# Mutating a nanobody against riboflavin kinase

The target was riboflavin kinase from the Parcubacteria group: MHKIVKGVVQKGKGYAGTLGFPTVNIPLADDISGIFAARVTVKEGEAPYMAAVFADPKRKILEAHILDFEDDLVGQEIGIELFEKIRETEKFESEDDLRAAIAEDIKKVRRKL

The starting nanobody, numbered sequentially along its chain: QVQLQESGGGLVQPGGSLRLSCAASGSGVNLDVVGWYRQAPGKQREPVAISLDEGSTNYAEPVKGRFTISRDNAQNKVYLQMNSLKPEDTAVYYCWLVDVEKRKISWGQGTQVTVSS

Predicted complex (target, then binder):
């Protein structure tokens, strides 16, 4: 069973965006954690986009990098379907290690298409 | 060990263009995720453009529509075409490579771009 979270995209840059991987954030009320392959519905009736999603219960957000998408969604409601956990959260010694891990996550999500 | 060398930087007037090149060399070079970062004086290094594969790219907001990243995997080269340059683009530009399977990052030494009237 897949988890679907709907939310309004928040103002501000996601943390991964500061590292070079643009993301959008929506609120997360659940205690879900980890890195997930996901489908993002931007407009009802359109095919969803694939995404790499960081579920962060500490910040209470889902932070999504939407593949093949470059539009501004701030203030718009989107749906995120988490369908596969690809790893647990990790602590990294450097920002470079984190960038490499994020790059790996995105490549794994793309291979699921 | 992968080594990255940038070239093509220089002094240019506002509105001008430059094309940066990055050559990757060494044993086992595999262009996987590649990109360009820049660092202006007194500022933190910031992302400019990242190519996730031959068809998937991401650009920092200030450079969208003006900069184009491209790659030649056969020659192990990465490029940044910079058009409509502004003084705010003045920085040292760094080439960047991730070998995803090894979780290893390589950085180039940087090339200076100066945009001045």
């Amino acid at each position: 069973m897949h988890k679907i979270v709907k939310g309004v995209v928040q103002k501000g840059k996601g943390y991964a965006g500061t590292l070079g991987f643009p993301t959008v954030n929506i609120p997360l009320a659940d205690d879900i954690s980890g890195i997930f392959a996901a489908r993002v519905t931007v407009k009802e009736g359109e095919a969803p986009y694939m995404a790499a999603v960081f579920a962060d219960p500490k910040r209470k957000i889902l932070e999504a990098h939407i593949l093949d998408f470059e539009d501004d969604l701030v203030g718009q409601e989107i749906g995120i379907e988490l369908f596969e956990k690809i790893r647990e959260t990790e602590k990294f010694e450097s920002e470079d290690d984190l960038r490499a891990a994020i790059a790996e996550d995105i490549k794994k999500v793309r291979r699921k298409l | 060990q992968v080594q990255l060398q940038e070239s093509g930087g220089g002094l240019v007037q506002p509105g001008g263009s430059l094309r940066l090149s990055c050559a990757a060399s060494g044993s086992g070079v595999n262009l996987d995720v590649v990109g360009w970062y820049r660092q202006a004086p007194g500022k933190q290094r910031e992302p400019v453009a990242i190519s996730l594969d031959e068809g998937s790219t991401n650009y920092a907001e200030p450079v969208k529509g003006r900069f184009t990243i491209s790659r030649d995997n056969a020659q192990n080269k990465v490029y940044l075409q910079m058009n409509s340059l502004k003084p705010e683009d003045t920085a040292v530009y760094y080439c960047w490579l991730v070998d995803v399977e090894k979780r290893k990052i390589s950085w180039g030494q940087g090339t200076q771009v100066t945009v001045s009237s």

All structures and outcomes here were computed rather than measured, with each effect on binding inferred from a model of the complex.

1. The first design combined D to S at position 32, I to F at position 50, Y to L at position 59 and I to A at position 105. It scored below the starting nanobody, which remained the current lead. Originally, binder D32 formed a salt bridge with target K107, binder I50 lay against target G20, and binder I105 covered target D96, R99 and A100; binder Y59 only grazed target E70. The mutant could not be placed reliably, so the loss of a charge pair and of packing surface was only a plausible explanation.

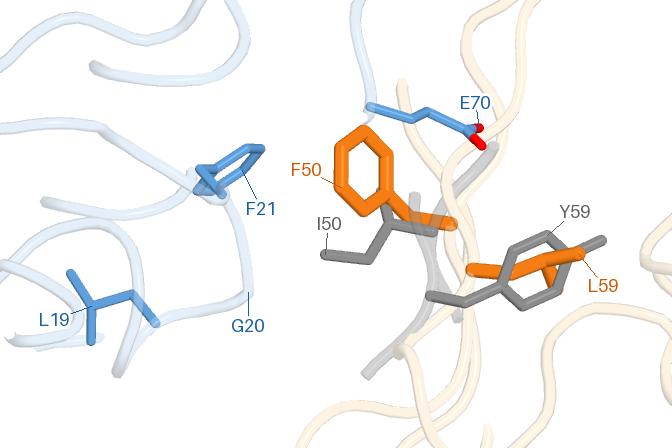
I to F at position 50 and Y to L at position 59 near target L19, G20, F21 and E70, with old side chains gray, new ones orange and target residues blue. Dashes in these pictures mark polar contacts in a single prediction; the text follows the consensus of the predictions, so the two can differ.

2. I to T at position 50, D to N at position 53, V to L at position 100 and R to D at position 103 were together predicted to weaken binding. In the current lead, binder D53 paired with target R110, and binder R103 with target E90 and E104. No dependable binding mode emerged, but neutralizing one charge and reversing the other probably cost those salt bridges.

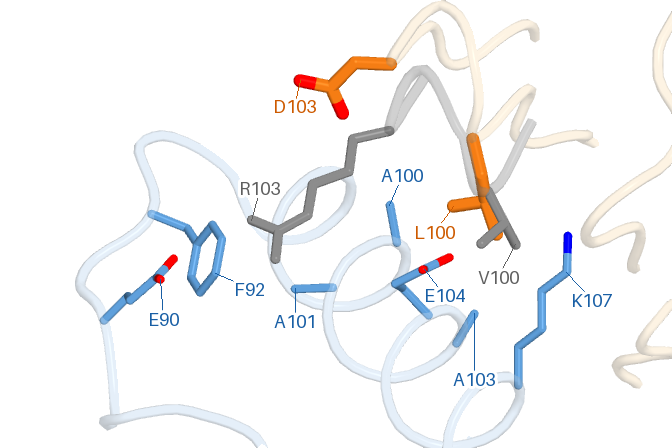
R to D at position 103 and V to L at position 100, with target E90, A103, E104 and K107.

3. On its own, V to E at position 100 was expected to hurt. The valine had rested on target A103, E104 and K107. The new complex was too uncertain to read, though a carboxylate may have been poorly suited to a spot beside target E104, even with a lysine nearby.

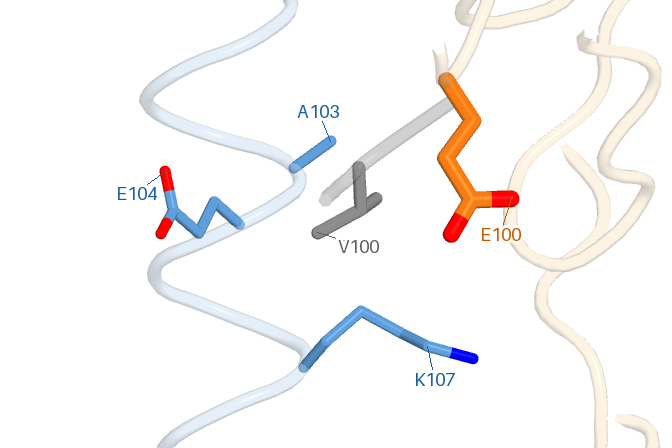
V to E at position 100, overlaid on the current lead's pose beside target A103, E104 and K107.

4. The single mutation D to Y at position 32 scored below the current lead. It replaced the acidic partner of target K107 with a bulky, neutral ring. Either the lost charge or the added size could have been responsible, and the model gave no trustworthy placement to distinguish them.

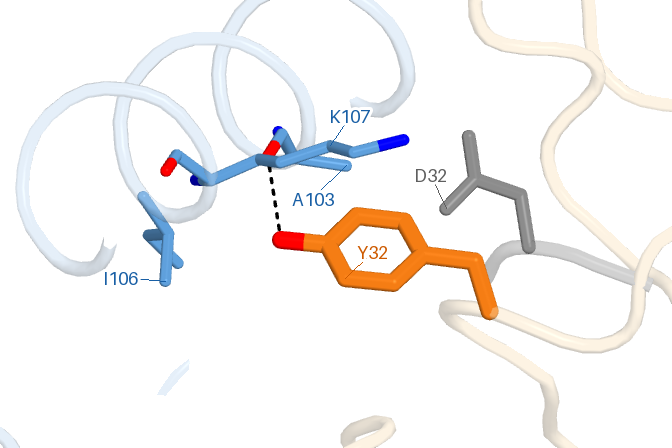
D to Y at position 32, with target A103, I106 and K107.

5. S to N at position 56 was predicted to strengthen binding, and this design became the current lead. The serine in CDR2 had hydrogen-bonded to target R110. Asparagine instead bonded to target H65, packed against target L67 and made backbone-mediated hydrogen bonds with target D68. The backbone of binder Y59 also gained a bond to target E70. The longer amide, able to both donate and accept hydrogen bonds, apparently reached a stretch of the target that serine had left unused.

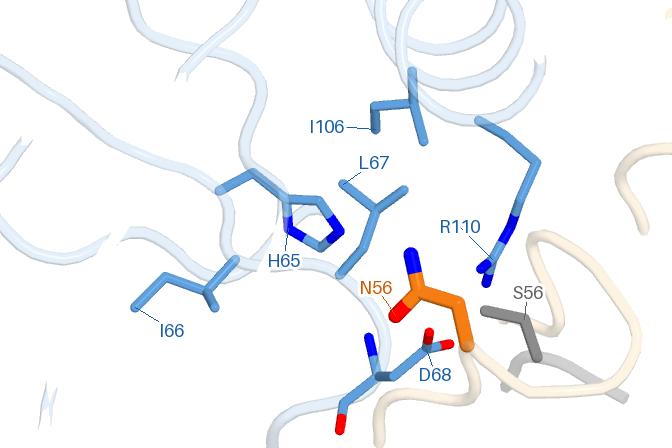
S to N at position 56, with target H65, L67, D68 and R110.

6. Pairing I to V at position 50 with G to S at position 55 was predicted to boost binding, and both were carried forward. Valine kept the contact with target G20, while binder P47 picked up target T18. The glycine had hardly engaged target D68 and R110, whereas serine hydrogen-bonded to both. The added hydroxyl offered an appealing explanation, although neither mutation was tested alone.

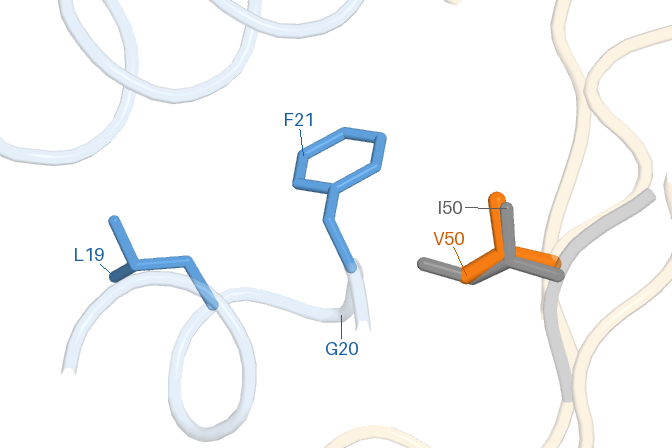
I to V at position 50, with target L19, G20 and F21.

7. A design with L to W at position 52, D to E at position 53, R to N at position 103 and I to H at position 105 scored far below the current lead. Binder L52 had nestled against target F21 and I106, where tryptophan may have been too large. Asparagine also lacked the charge that binder R103 had offered to target E90 and E104. Without a credible model of the complex, the blame could not be divided.

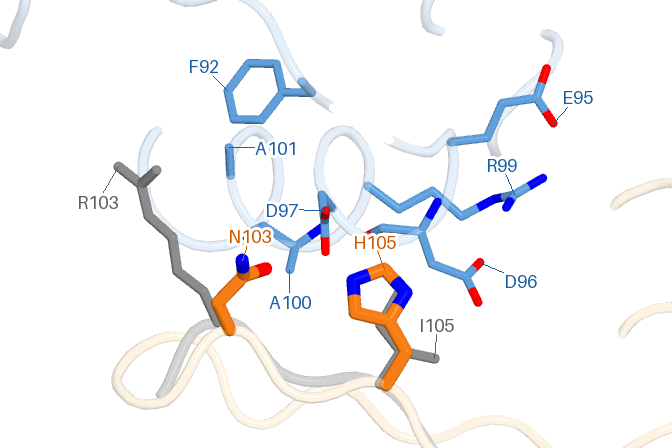
R to N at position 103 and I to H at position 105, overlaid on the current lead's pose near target F92, D96, R99 and A100.

8. D to E at position 32, L to V at position 52, S to T at position 55 and N to D at position 56 were jointly predicted to diminish binding. Binder E32 paired with target R111 in place of K107, and binder V52 preserved the leucine's contacts. Binder T55 kept the hydrogen bond to target R110 but lost the one to target D68. Binder D56 gave up the asparagine's contacts and put a negative charge near that same aspartate, a likely contributor to the decline.

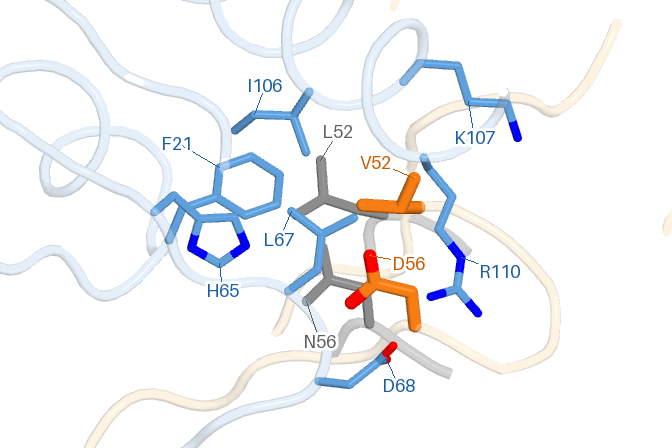
N to D at position 56 and L to V at position 52, with target F21, H65, D68 and I106.

9. The combination of N to R at position 30, L to I at position 52, V to T at position 100 and I to V at position 105 scored above the current lead and replaced it. Binder position 30 had no consistent contact before or after. Binder I52 retained the packing with target F21 and I106 and the backbone hydrogen bond to target K107. Binder T100 lay against target A103 and E104, where valine had met E104 and K107. Binder V105 kept target D96 but released R99 and A100, and binder V33 lost touch with target K107. These contacts did not explain the gain.

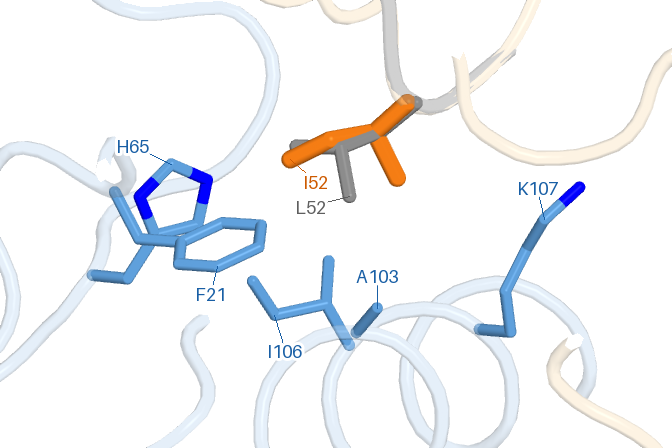
L to I at position 52, with target F21, I106 and K107.

10. N to F at position 56, T to Y at position 57, R to N at position 103 and V to K at position 105 were expected to hurt badly as a set. The nanobody found no convincing orientation on the target. Phenylalanine could not reproduce the side-chain hydrogen bonds of binder N56, nor asparagine the salt bridges of binder R103, so both CDR2 and CDR3 may have lost their hold.

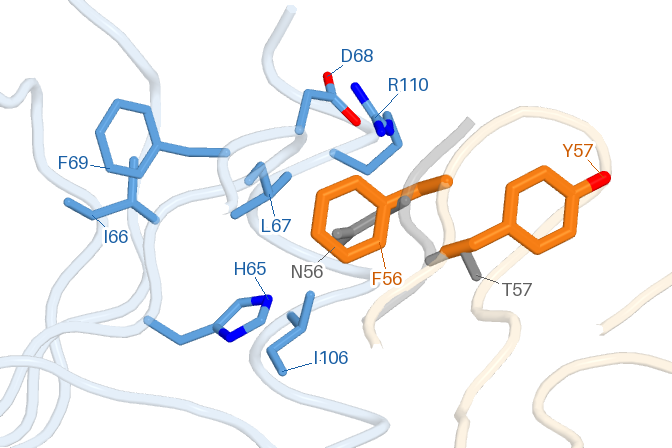
N to F at position 56 and T to Y at position 57, overlaid on the current lead's pose near target H65, L67, D68 and F69.

11. By itself, V to R at position 105 was predicted to weaken binding sharply. The valine had packed against target D96, which might have seemed an inviting partner for arginine, yet no reliable complex resulted. Perhaps the long side chain lacked room, or its charge came too close to target R99.

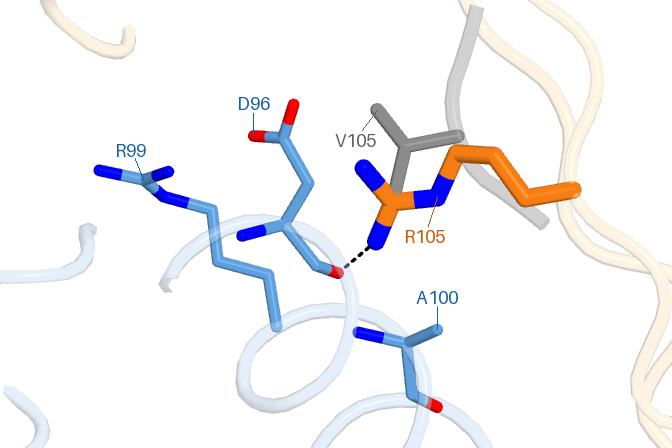
V to R at position 105, with target D96, R99 and A100.

12. With V to N at position 33 and D to G at position 53, the design scored far below the current lead. Binder V33 had made a nonpolar contact with target A103, and binder D53 had bridged to target R110 despite lying near target D68. The mutant's placement was uncertain, but a polar group against the alanine and the removal of the carboxylate could each have contributed.

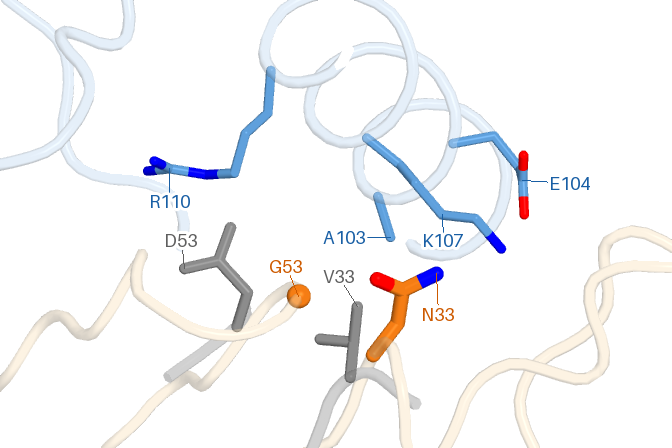
V to N at position 33 and D to G at position 53, with target A103, K107 and R110.

13. V to I at position 33 was predicted to diminish binding greatly. Isoleucine still touched target A103 and also reached target K107, so the contacts did not account for the drop. One possibility was that this position sat too close to the target helix to accept an extra carbon comfortably.

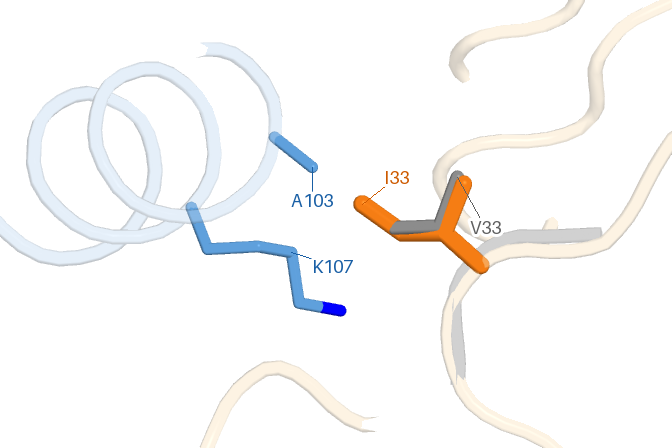
V to I at position 33, with target A103 and K107.

14. I to H at position 52 together with N to D at position 56 was expected to hurt. Histidine stayed against target F21 and I106 but lost the backbone bond to target K107. Aspartate left target H65 and L67 and formed a salt bridge with target R110, which lost its bond to binder S55. It still bonded to the backbone of target D68, but with like charges close together. That repulsion and the lost contacts may have outweighed the gains, which included hydrogen bonds from binder N58 to target E70 and from binder T100 to target K107.

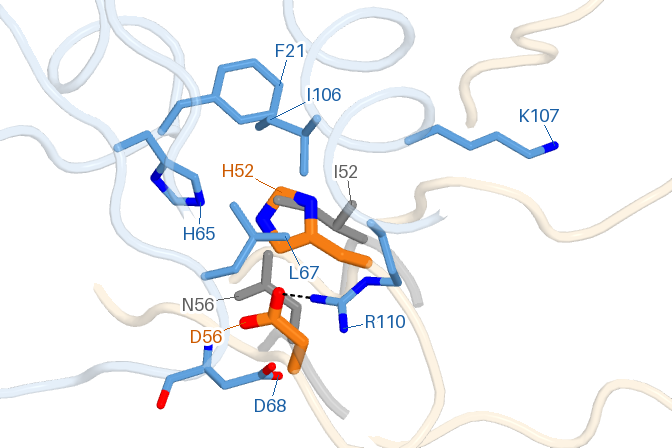
N to D at position 56 and I to H at position 52, with target F21, H65, D68 and R110.

15. The lone mutation N to T at position 56 scored far below the current lead. Threonine hydrogen-bonded to target R110, as the original serine had, and abandoned target H65, L67 and D68. Binder I52 also lost its backbone bond to target K107, and binder D53 its salt bridge with target R110. The short, branched side chain seemed to have unsettled the neighboring part of CDR2.

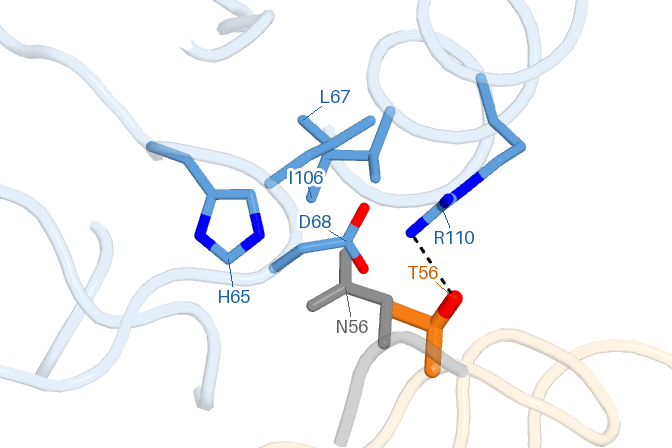
N to T at position 56, with target H65, L67, D68 and R110.

16. R to V at position 103 was predicted to weaken binding severely. Arginine had formed salt bridges with target E90 and E104 and leaned on target A101, whereas valine reached only target A100. Binder P47, V50 and N56 lost packing contacts, while binder N58 and K64 gained polar contacts with target E70 and binder V98 met target A103. The arginine's charge pairs appeared to be worth more than these gains, even with target R87 close by.

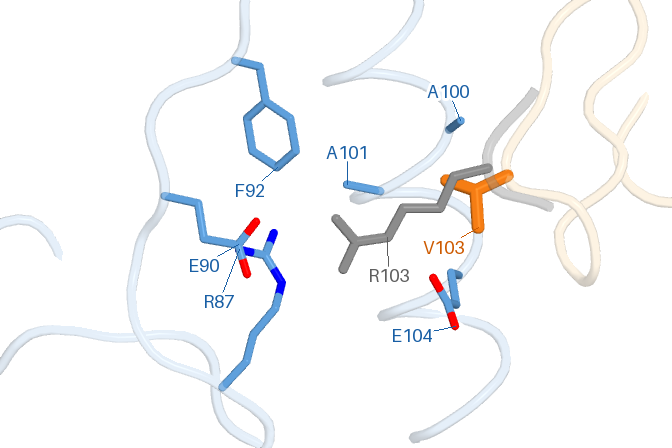
R to V at position 103, with target R87, E90, A100 and E104.

17. A design carrying N to H at position 56, T to H at position 100, R to L at position 103 and K to I at position 104 scored far below the current lead. It produced no interpretable complex. Binder K104 had only brushed target A100, while the other replaced residues all made steady contacts. Given the result with valine at position 103, losing the arginine was probably part of the cause.

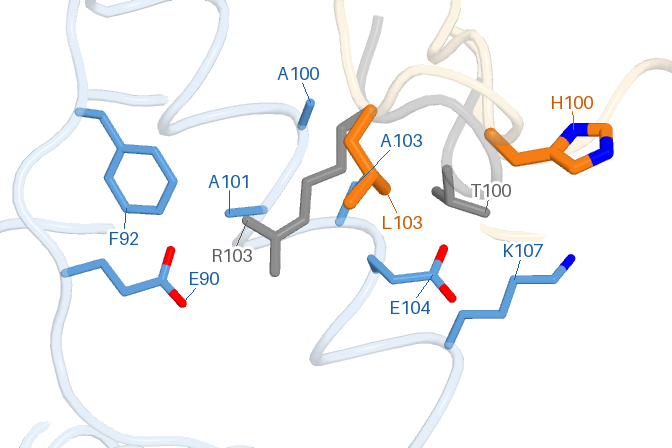
R to L at position 103 and T to H at position 100, with target E90, A103, E104 and K107.

18. T to N at position 57 and K to T at position 104 were together predicted to diminish binding. Binder position 57 remained at the fringe of target E70, and binder T104 made no persistent contact. Elsewhere, binder N58 gained hydrogen bonds to target E70 and the backbone of target F69, and binder V33 regained target K107. However, binder Y37, P47 and V50 lost their packing against target R99, T18 and G20, respectively, suggesting an indirect effect on how the nanobody was seated.

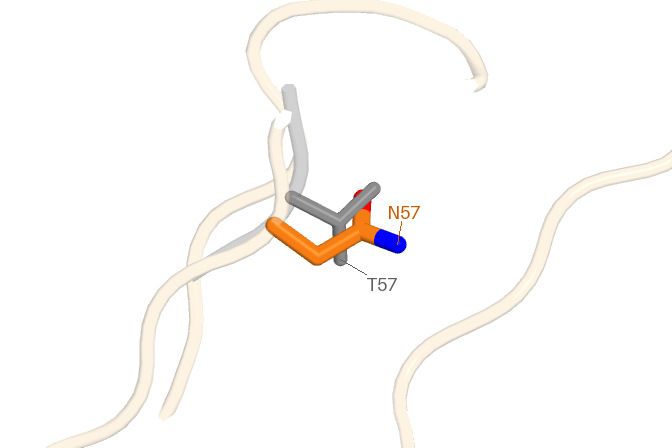
T to N at position 57, with no target residue near enough to be drawn.

Design 9 was the best overall and scored far above the starting nanobody, although its interface was predicted with only moderate confidence. It carried N to R at position 30, I to V at position 50, L to I at position 52, G to S at position 55, S to N at position 56, V to T at position 100 and I to V at position 105.

Its sequence was: QVQLQESGGGLVQPGGSLRLSCAASGSGVRLDVVGWYRQAPGKQREPVAVSIDESNTNYAEPVKGRFTISRDNAQNKVYLQMNSLKPEDTAVYYCWLVDTEKRKVSWGQGTQVTVSS

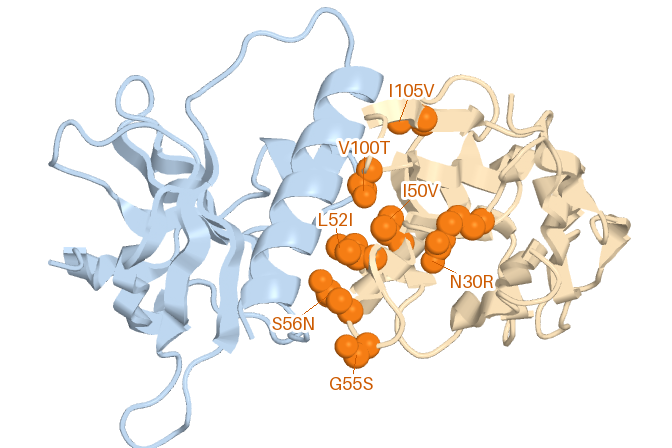
The whole final complex, with the target pale blue, the binder pale orange and side chains that differ from the start as orange spheres.

Against this target, the predictions most clearly favored asparagine at binder position 56, engaging target H65, L67 and D68, and arginine at binder position 103, reaching target E90 and E104. They also favored keeping the aspartates at binder positions 32 and 53 opposite target K107 and R110, with a serine at binder position 55 also bonding to target R110, although positions 53 and 55 were never changed alone.

For packing, the models favored modest side chains: binder V33 on target A103, binder V50 on target G20, binder I52 on target F21 and I106, threonine or valine at binder position 100 by target E104, and valine or isoleucine at binder position 105 by target D96. Binder Y37, W96 and W107 added contacts around target L19, F21, D96 and R99, but were never varied. The single mutations argued against tyrosine at binder position 32, isoleucine at 33, threonine at 56, glutamate at 100, valine at 103 and arginine at 105. Both designs that placed an aspartate at binder position 56, next to target D68, also scored below the lead they came from, so the predictions favored keeping a neutral amide there.